The target is cysteine dioxygenase from Actinomycetota.

Target sequence: MLSTPVFSGPTRPRSTSRSVSTLPTRLRPPDLLRITDQGASDVLEGRFDHLLPGGGLWPTDERWATRLHSDDDLDVWLISWVPERSTELHDHAGSLGALTVLSGSLLEYRWAGTELKERHLDAGDQAAFPLGWVHDVMHDPASNTTGPTLSVHAYSPPLTAMSYYEVTERATLRRTRSELTAEPEKATR

Starting minibinder: MRSAAEEARVRRRVRRFLARLLASQGLSPEEISRYRVRRIRRRRLAGSEGLFYTFEPYRPDDEEAAR

Computed backbone of the complex, before any changes:
Amino acid sequence: MLSTPVFSGPTRPRSTSRSVSTLPTRLRPPDLLRITDQGASDVLEGRFDHLLPGGGLWPTDERWATRLHSDDDLDVWLISWVPERSTELHDHAGSLGALTVLSGSLLEYRWAGTELKERHLDAGDQAAFPLGWVHDVMHDPASNTTGPTLSVHAYSPPLTAMSYYEVTERATLRRTRSELTAEPEKATR
Amino acid sequence: MRSAAEEARVRRRVRRFLARLLASQGLSPEEISRYRVRRIRRRRLAGSEGLFYTFEPYRPDDEEAAR
């Protein structure tokens, strides 16, 4: 089976009989990519309609997010993006992440060691975020082909914290704050 | 793998979902009717091919010219 099954419910909490490895989770980036791909398809096919904003209308002035699935190893989120808002440069602490763009486009700036590199992600595109990935994400202002941008994100283990950064005059990252949070990719500006 | 009948059902549900997104942007039903669902392919992932859908403005003259 090459596709992730439809999410049917949480796994029992008792999966703790083995030691935590030096990696944050048994789910690997390809697993997360498959999970977000299936989640995006499920959203488009109406399987999560009960979780969407009332009347099918998304907020146009605020980012919106809802959790599609949660268990001890995995959180899956649907996120709506609005123009003129971004997440700031941040990481995902000890969690691996991935996304699939369901509709619209995202613009990502990623820290590449001495500079930010940009990437445009259109509907159907995917990205994975290993540990230490620092990026700033927003609705792609160059996109004008569809409605609001929607993406499906997976994090494993579930998010508990994010750190935020700025680029210094010496082309280094400086951590500016850390937050305890389970909600990914918040727009902070 | 989907049959033709299953694909048609999926396209109808996808159209309804995507039409609601355009309505949230303020487009009227008439304006939305000028979009068609475009099926998008992307790179194989773990031996399978992911298929996604978007709206694309319907432009018959452009389609005839592209033949």
């Amino acid at each position: 089976m090459l596709s992730t099954p439809v999410f049917s419910g949480p796994t029992r909490p008792r999966s703790t009989s083995r030691s935590v490895s030096t990696l944050p989770t048994r789910l690997r980036p390809p697993d997360l990519l498959r999970i977000t791909d299936q989640g995006a398809s499920d959203v488009l096919e109406g399987r999560f309609d009960h979780l969407l904003p009332g009347g099918g209308l998304w907020p146009t002035d605020e980012r919106w997010a809802t959790r599609l699935h949660s268990d001890d190893d995995l959180d899956v989120w649907l996120i709506s993006w609005v123009p003129e808002r971004s997440t700031e440069l941040h990481d995902h602490a000890g969690s691996l992440g991935a996304l699939t763009v369901l509709s619209g486009s995202l613009l990502e700036y990623r820290w590449a060691g001495t500079e930010l590199k940009e990437r445009h992600l259109d509907a159907g595109d995917q990205a994975a975020f290993p540990l230490g990935w620092v990026h700033d994400v927003m609705h792609d202002p160059a996109s004008n082909t569809t409605g609001p941008t929607l993406s499906v994100h997976a994090y494993s283990p579930p998010l508990t914290a994010m750190s935020y950064y700025e680029v210094t005059e010496r082309a280094t990252l400086r951590r500016t704050r850390s937050e305890l949070t389970a909600e990914p990719e918040k727009a902070t500006r | 793998m989907r049959s033709a009948a299953e694909e048609a059902r999926v396209r109808r549900r996808v159209r309804r979902f995507l039409a609601r997104l355009l309505a949230s942007q303020g487009l009227s039903p008439e304006e939305i009717s000028r979009y068609r669902v475009r099926r998008i392919r992307r790179r194989r992932l773990a031996g399978s091919e992911g298929l996604f859908y978007t709206f694309e403005p319907y432009r018959p003259d452009d389609e005839e010219a592209a033949r």

All structures and outcomes here come from computer prediction, and real binding may differ.

Q: Binder helix residue F17 rests against target V43, L44, L52, W58, L102 and L150, while its neighbour L22 has no steady contact. What comes of F to Q at position 17 with L to E at position 22?

A: The candidate scores far below the starting design, our incumbent, and cannot be placed confidently. Polar glutamine probably suits that hydrophobic patch poorly, though either edit could contribute.

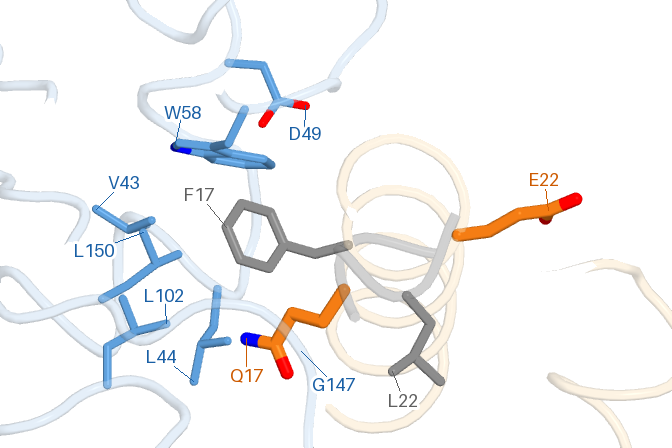
F to Q at 17 and L to E at 22, overlaid on the earlier pose near target L44, W58 and L102, with old side chains gray, new ones orange and target residues blue. Throughout, dashed lines are the polar contacts of just the one model drawn; the discussion ignores those that don't recur across predictions.

Q: Binder R2 grazes target E45, and binder R13 lies against it, hydrogen bonding to its backbone. What about R to Y at position 2, R to K at 13 and F to Y at 17?

A: Predicted binding is much weaker, with no reliable pose. Burying tyrosine's hydroxyl in the hydrophobic patch may be costly, but the edits cannot be separated.

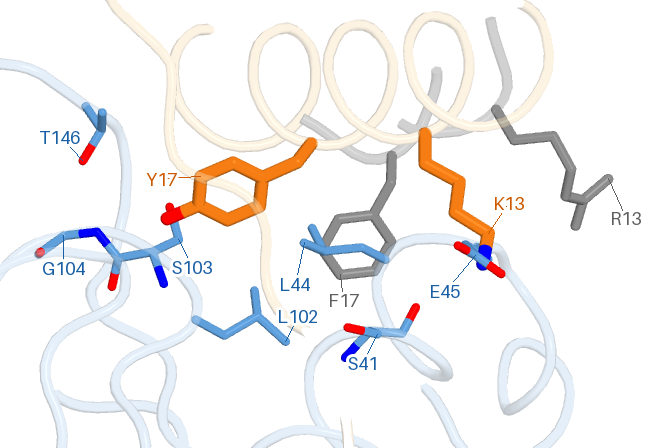
F to Y at 17 and R to K at 13, overlaid on the earlier pose near target L44, E45 and L102.

Q: What does F to N at position 17 do alone, facing that same patch?

A: It makes a poorer predicted binder, with an uncertain pose. Small, polar asparagine presumably cannot replace the ring's nonpolar surface.

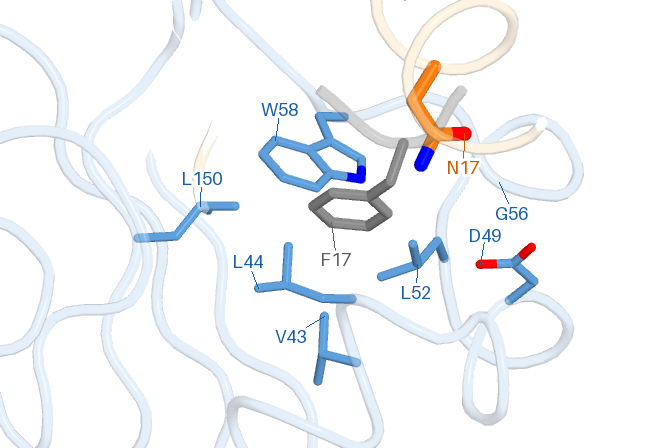
F to N at 17, with target V43, L44, W58 and L150.

Q: Binder loop residue L45 contacts target L33 and Q126. How does L to Y at position 45 fare alongside R to L at 13 and F to W at 17?

A: It scores below the incumbent, again without a dependable pose. Tryptophan may be too bulky for the patch, although the other edits also alter contact residues.

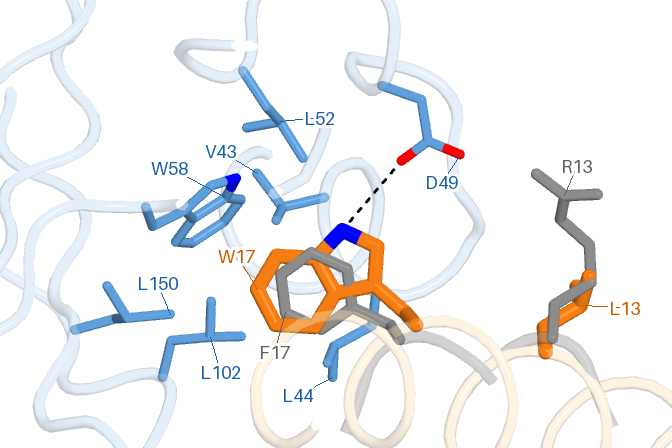
F to W at 17 and R to L at 13, with target L44, W58 and L102.

Q: And L to E at position 45 alone, replacing the leucine beside target L33 and Q126?

A: Predicted binding is about the same, and the incumbent stays. The glutamate only brushes target L33, so leucine's packing seems dispensable in this design.

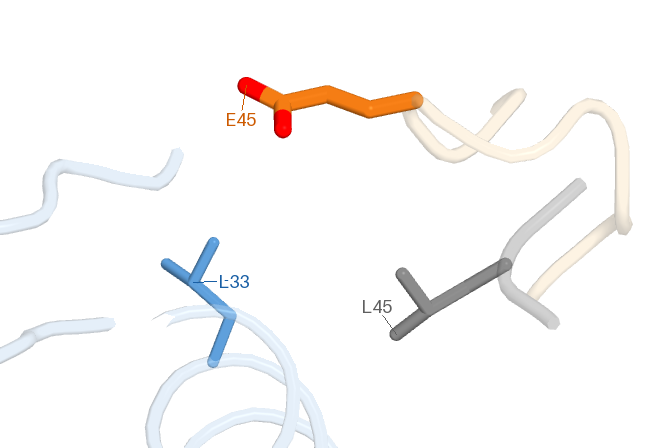
L to E at 45 near target L33, with the old binder overlaid on the new pose.

Q: Binder F55, in the second strand, has no steady target contact. Does F to I at position 55 matter?

A: The candidate scores above the incumbent and replaces it. Isoleucine makes no steady contact here either, so the interface offers no explanation, though beta-branched residues generally suit strands.

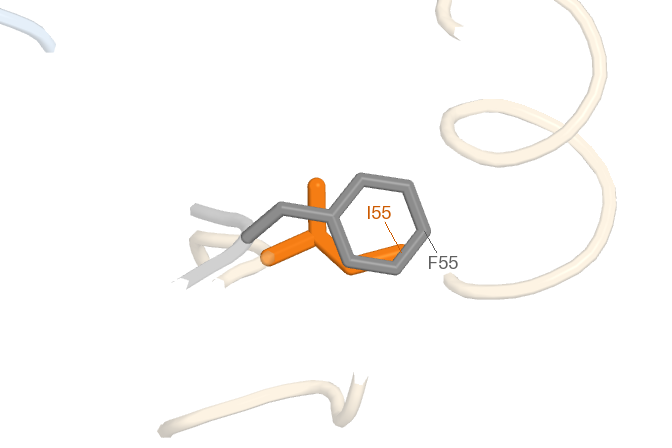
F to I at 55, with no target residue close enough to draw.

Q: Binder loop residue R44 forms a salt bridge with target D37, contacts Q126 and hydrogen bonds to the G124 backbone; binder Y53 grazes target L44. What follows R to Y at position 44 and Y to F at 53?

A: This is a far poorer predicted binder, with no trustworthy pose. Losing the charge that pairs with target D37 is a plausible cause, though untested alone.

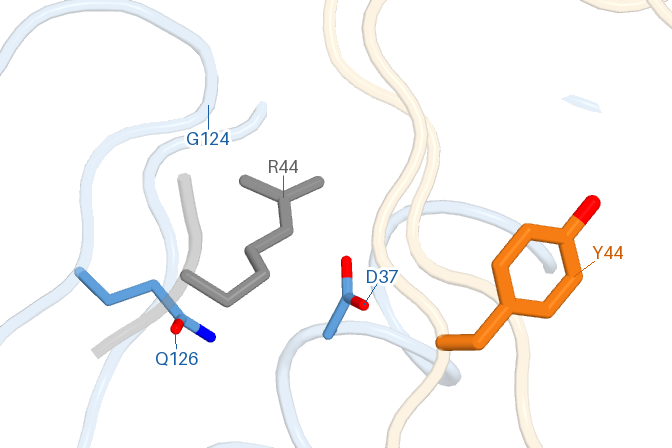
R to Y at 44, overlaid on the earlier pose near target D37, G124 and Q126.

Q: Binder helix residue L18 leans on target L44. How about L to Y at position 18?

A: Predicted binding is stronger, and this becomes the incumbent. Tyrosine keeps the contact with target L44, perhaps covering it better with its broad ring.

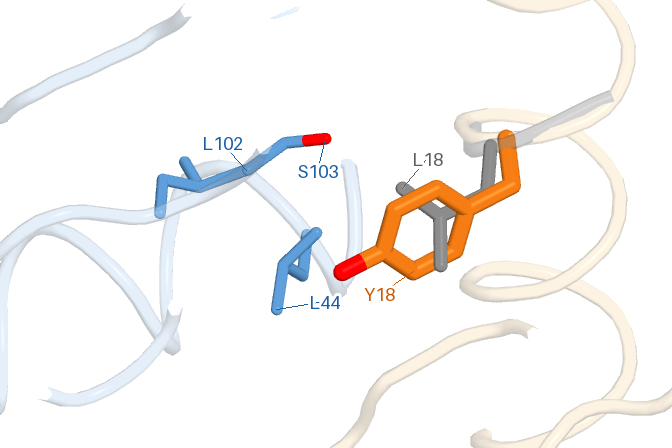
L to Y at 18, with target L44, L102 and S103.

Q: A helical turn away, binder V14 also sits against target L44. What does V to A at position 14 bring?

A: The candidate scores far below the incumbent. Alanine hardly reaches target L44, and new contacts from binder I40 to target A123 and binder A46 to target L33 apparently cannot compensate in this design.

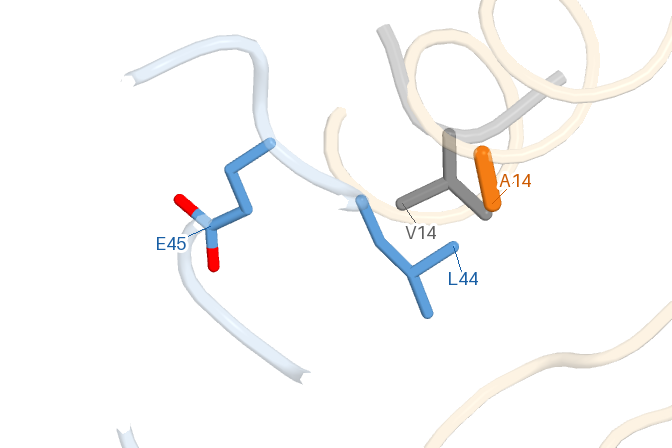
V to A at 14, with target L44 and E45.

Q: Binder L45 now contacts target L33, Q126 and A127, with a backbone hydrogen bond to Q126. Binder A46 and Y53 skim target L33 and L44, respectively. What about L to F at position 45, A to M at 46 and Y to L at 53?

A: Predicted binding is weaker. The phenylalanine meets target P30 and L33 but loses Q126, while the methionine and leucine make only glancing contacts. The loop may be less well seated.

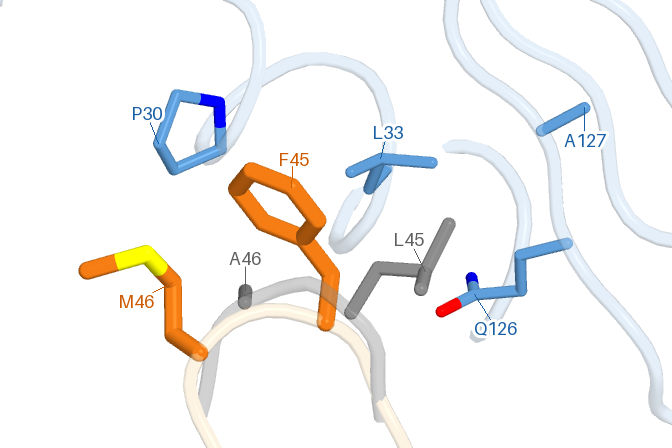
L to F at 45 and A to M at 46, with target P30, L33 and Q126.

Q: Binder R13 touches target E45, binder R42 hydrogen bonds to the target backbone at A123 and G124, and binder F52 contacts target L44, L102, A123 and G124. What comes of R to K at positions 13 and 42, with F to L at 52?

A: The result is a better predicted binder, and all three edits carry forward. Binder K13 stays against target E45, binder K42 keeps the A123 bond and adds a salt bridge to target D125, and binder L52 moves to target A40 and S41. The new charge pair may help, but no edit is isolated.

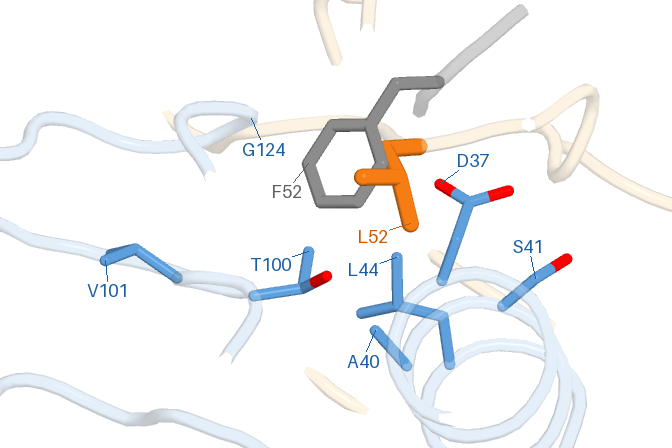
F to L at 52, with target A40, S41, L44 and G124.

Q: Binder V14 still rests on target L44, and binder loop residue G50 makes a backbone hydrogen bond to target D37. How does V to A at position 14 fare with G to A at 50?

A: It scores above the incumbent and takes over. This time binder A14 does reach target L44, and binder A50 lies against target D37. Salt bridges appear from binder R9 to target E45 and binder K42 to target D122. Alanine's effect at 14 seems to depend on the surrounding sequence, perhaps through how the helix sits.

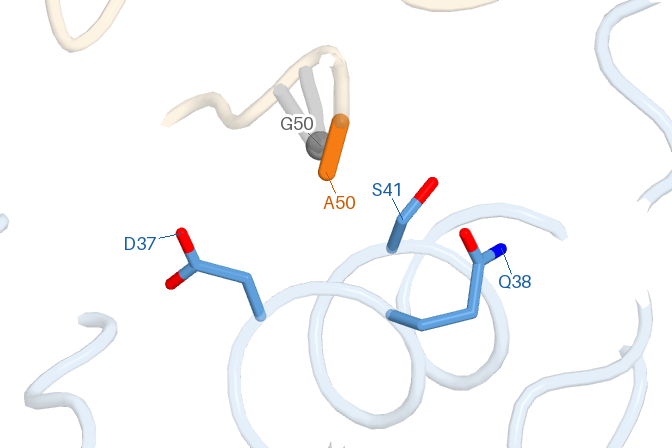
G to A at 50, with target D37, Q38 and S41.

Q: Binder Y53 only skims target L44 and L102. What happens with Y to E at position 53?

A: Predicted binding is weaker. The glutamate still grazes target L44, but the pose shifts, and binder R9 loses its salt bridge and binder A14 its packing. The tyrosine may help hold the binder in position.

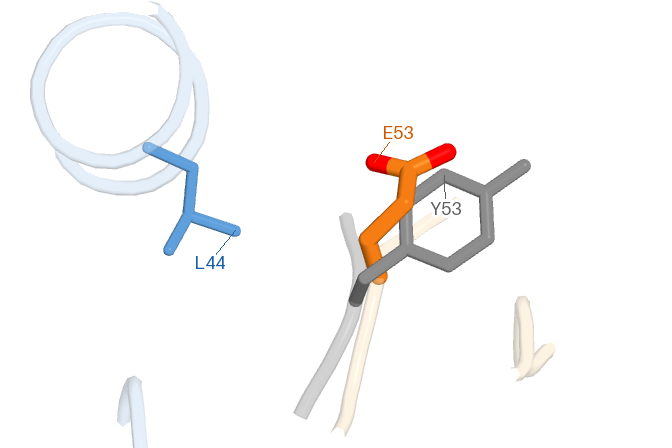
Y to E at 53, with target L44.

Q: Binder L45 contacts target L33 and Q126, binder L51 brushes target S41, and binder I55 now touches target P148. What about L to E at position 45, L to I at 51 and I to F at 55?

A: This candidate is a poorer predicted binder. Position 51 still brushes target S41, but 45 and 55 lose steady contact, and binder K42 lets go of target D122 and A123. A loosened loop could be responsible.

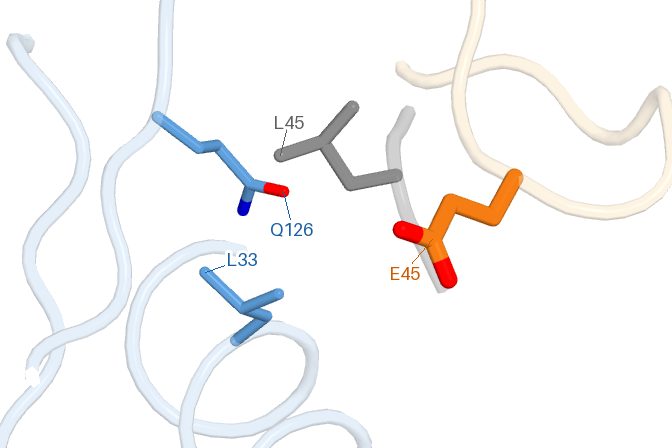
L to E at 45, with target L33 and Q126.

Q: Binder L52 sits against target A40 and S41. How does L to M at position 52 fare?

A: It scores below the incumbent. Methionine contacts target A40, T100, L102 and G124, yet binder L21 loses target L150 and binder L45 loses target Q126. Its longer reach may disturb packing elsewhere.

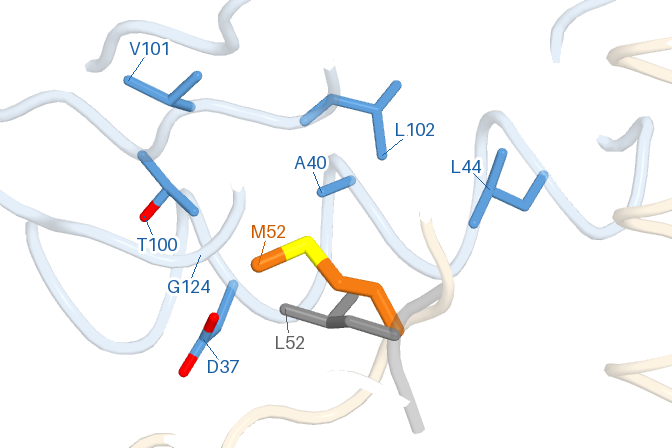
L to M at 52, with target A40, T100, L102 and G124.

Q: Binder L45 holds target L33 and Q126, including the backbone bond to Q126. What does L to E at position 45 do alone in this incumbent?

A: Predicted binding is weaker. The glutamate merely grazes target P30, and binder K42 loses target D122, A123 and D125. This edit was neutral earlier, so the leucine may matter more now that it supports these loop contacts.

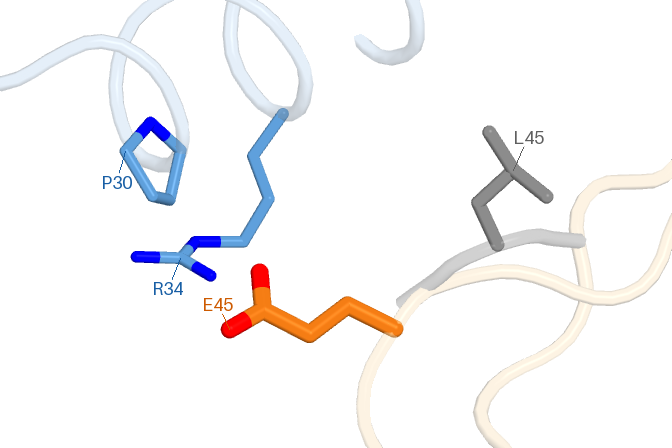
L to E at 45 near target P30 and R34, with the old binder overlaid on the new pose.

Q: Binder Y35, in the first strand, skims target T146 and G147, while binder A50 meets target D37. What follows Y to I at position 35 and A to L at 50?

A: The candidate scores far below the incumbent. The isoleucine has no steady contact, and the leucine touches target D37 and G124. Binder K42's salt bridge to target D122 and binder A46's backbone bond to target R34 disappear. Leucine may crowd the loop, though either edit could be responsible.

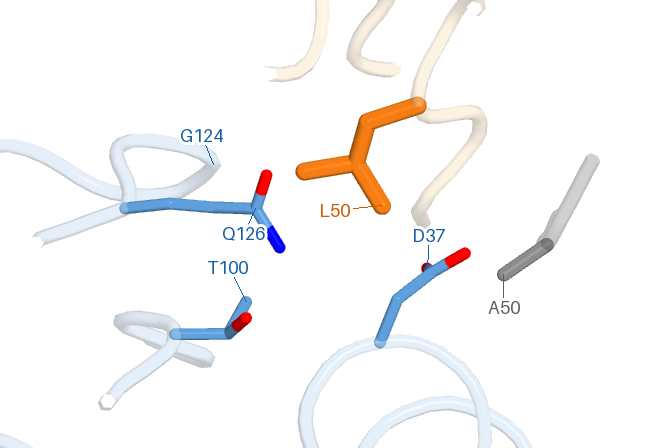
A to L at 50 near target D37 and G124, with the old binder overlaid on the new pose.

Q: Binder I55 touches target P148. What about I to F at position 55 alone?

A: Predicted binding is essentially unchanged, and the incumbent stays. Phenylalanine loses that contact while others come and go, including a new hydrogen bond from binder Y18 to the target L102 backbone. Isoleucine's earlier advantage seems to depend on context.

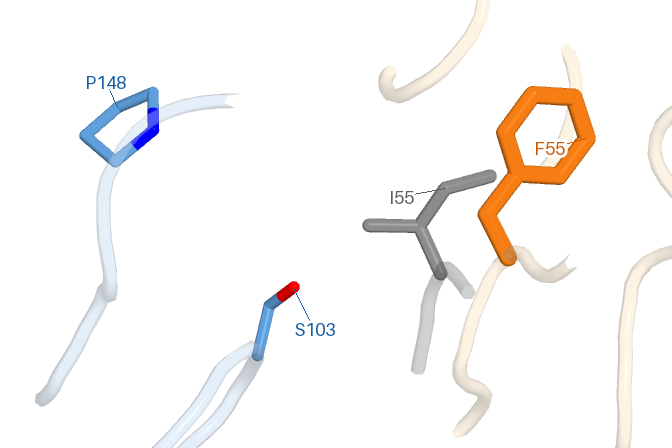
I to F at 55, with target S103 and P148.

The best design overall is the incumbent, a far better predicted binder than the start, with a confidently modelled interface. It carries R to K at positions 13 and 42, V to A at 14, L to Y at 18, G to A at 50, F to L at 52 and F to I at 55.

Final sequence: MRSAAEEARVRRKARRFYARLLASQGLSPEEISRYRVRRIRKRRLAGSEALLYTIEPYRPDDEEAAR

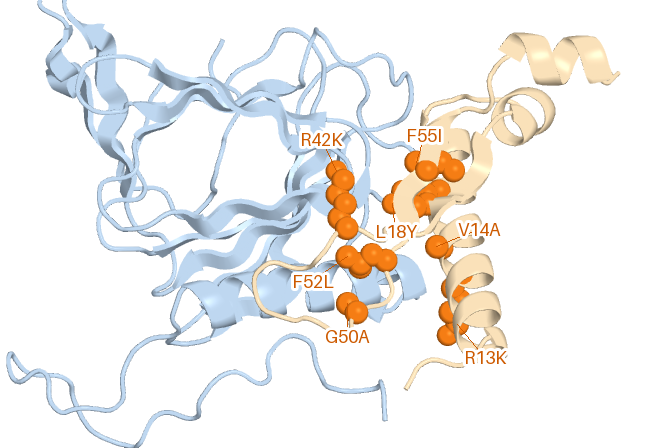
The final complex, with the target pale blue, the binder pale orange and side chains that differ from the start as orange spheres.

For this target, the predictions favor a helix that covers the hydrophobic patch around target V43, L44, W58 and L150, with phenylalanine at binder position 17, tyrosine at 18 and leucine at 21. Every candidate replacing binder F17 fares worse, though only asparagine is tried alone. At the patch's edge, binder R9 and R20 pair with target E45 and D49.

In the binder's loop, they favor positive charges facing target acids: K42 toward D122 and D125, and R44 toward D37. Leucine suits binder position 45, against target L33 and Q126, and the best design has a small residue at 50 and leucine at 52.

The predictions argue against glutamate at binder position 53 or, in the final loop, at 45, against methionine at 52, and possibly against bulk at 50. Alanine at 14 and isoleucine at 55 are conditional choices, worth rechecking whenever the rest of the binder changes.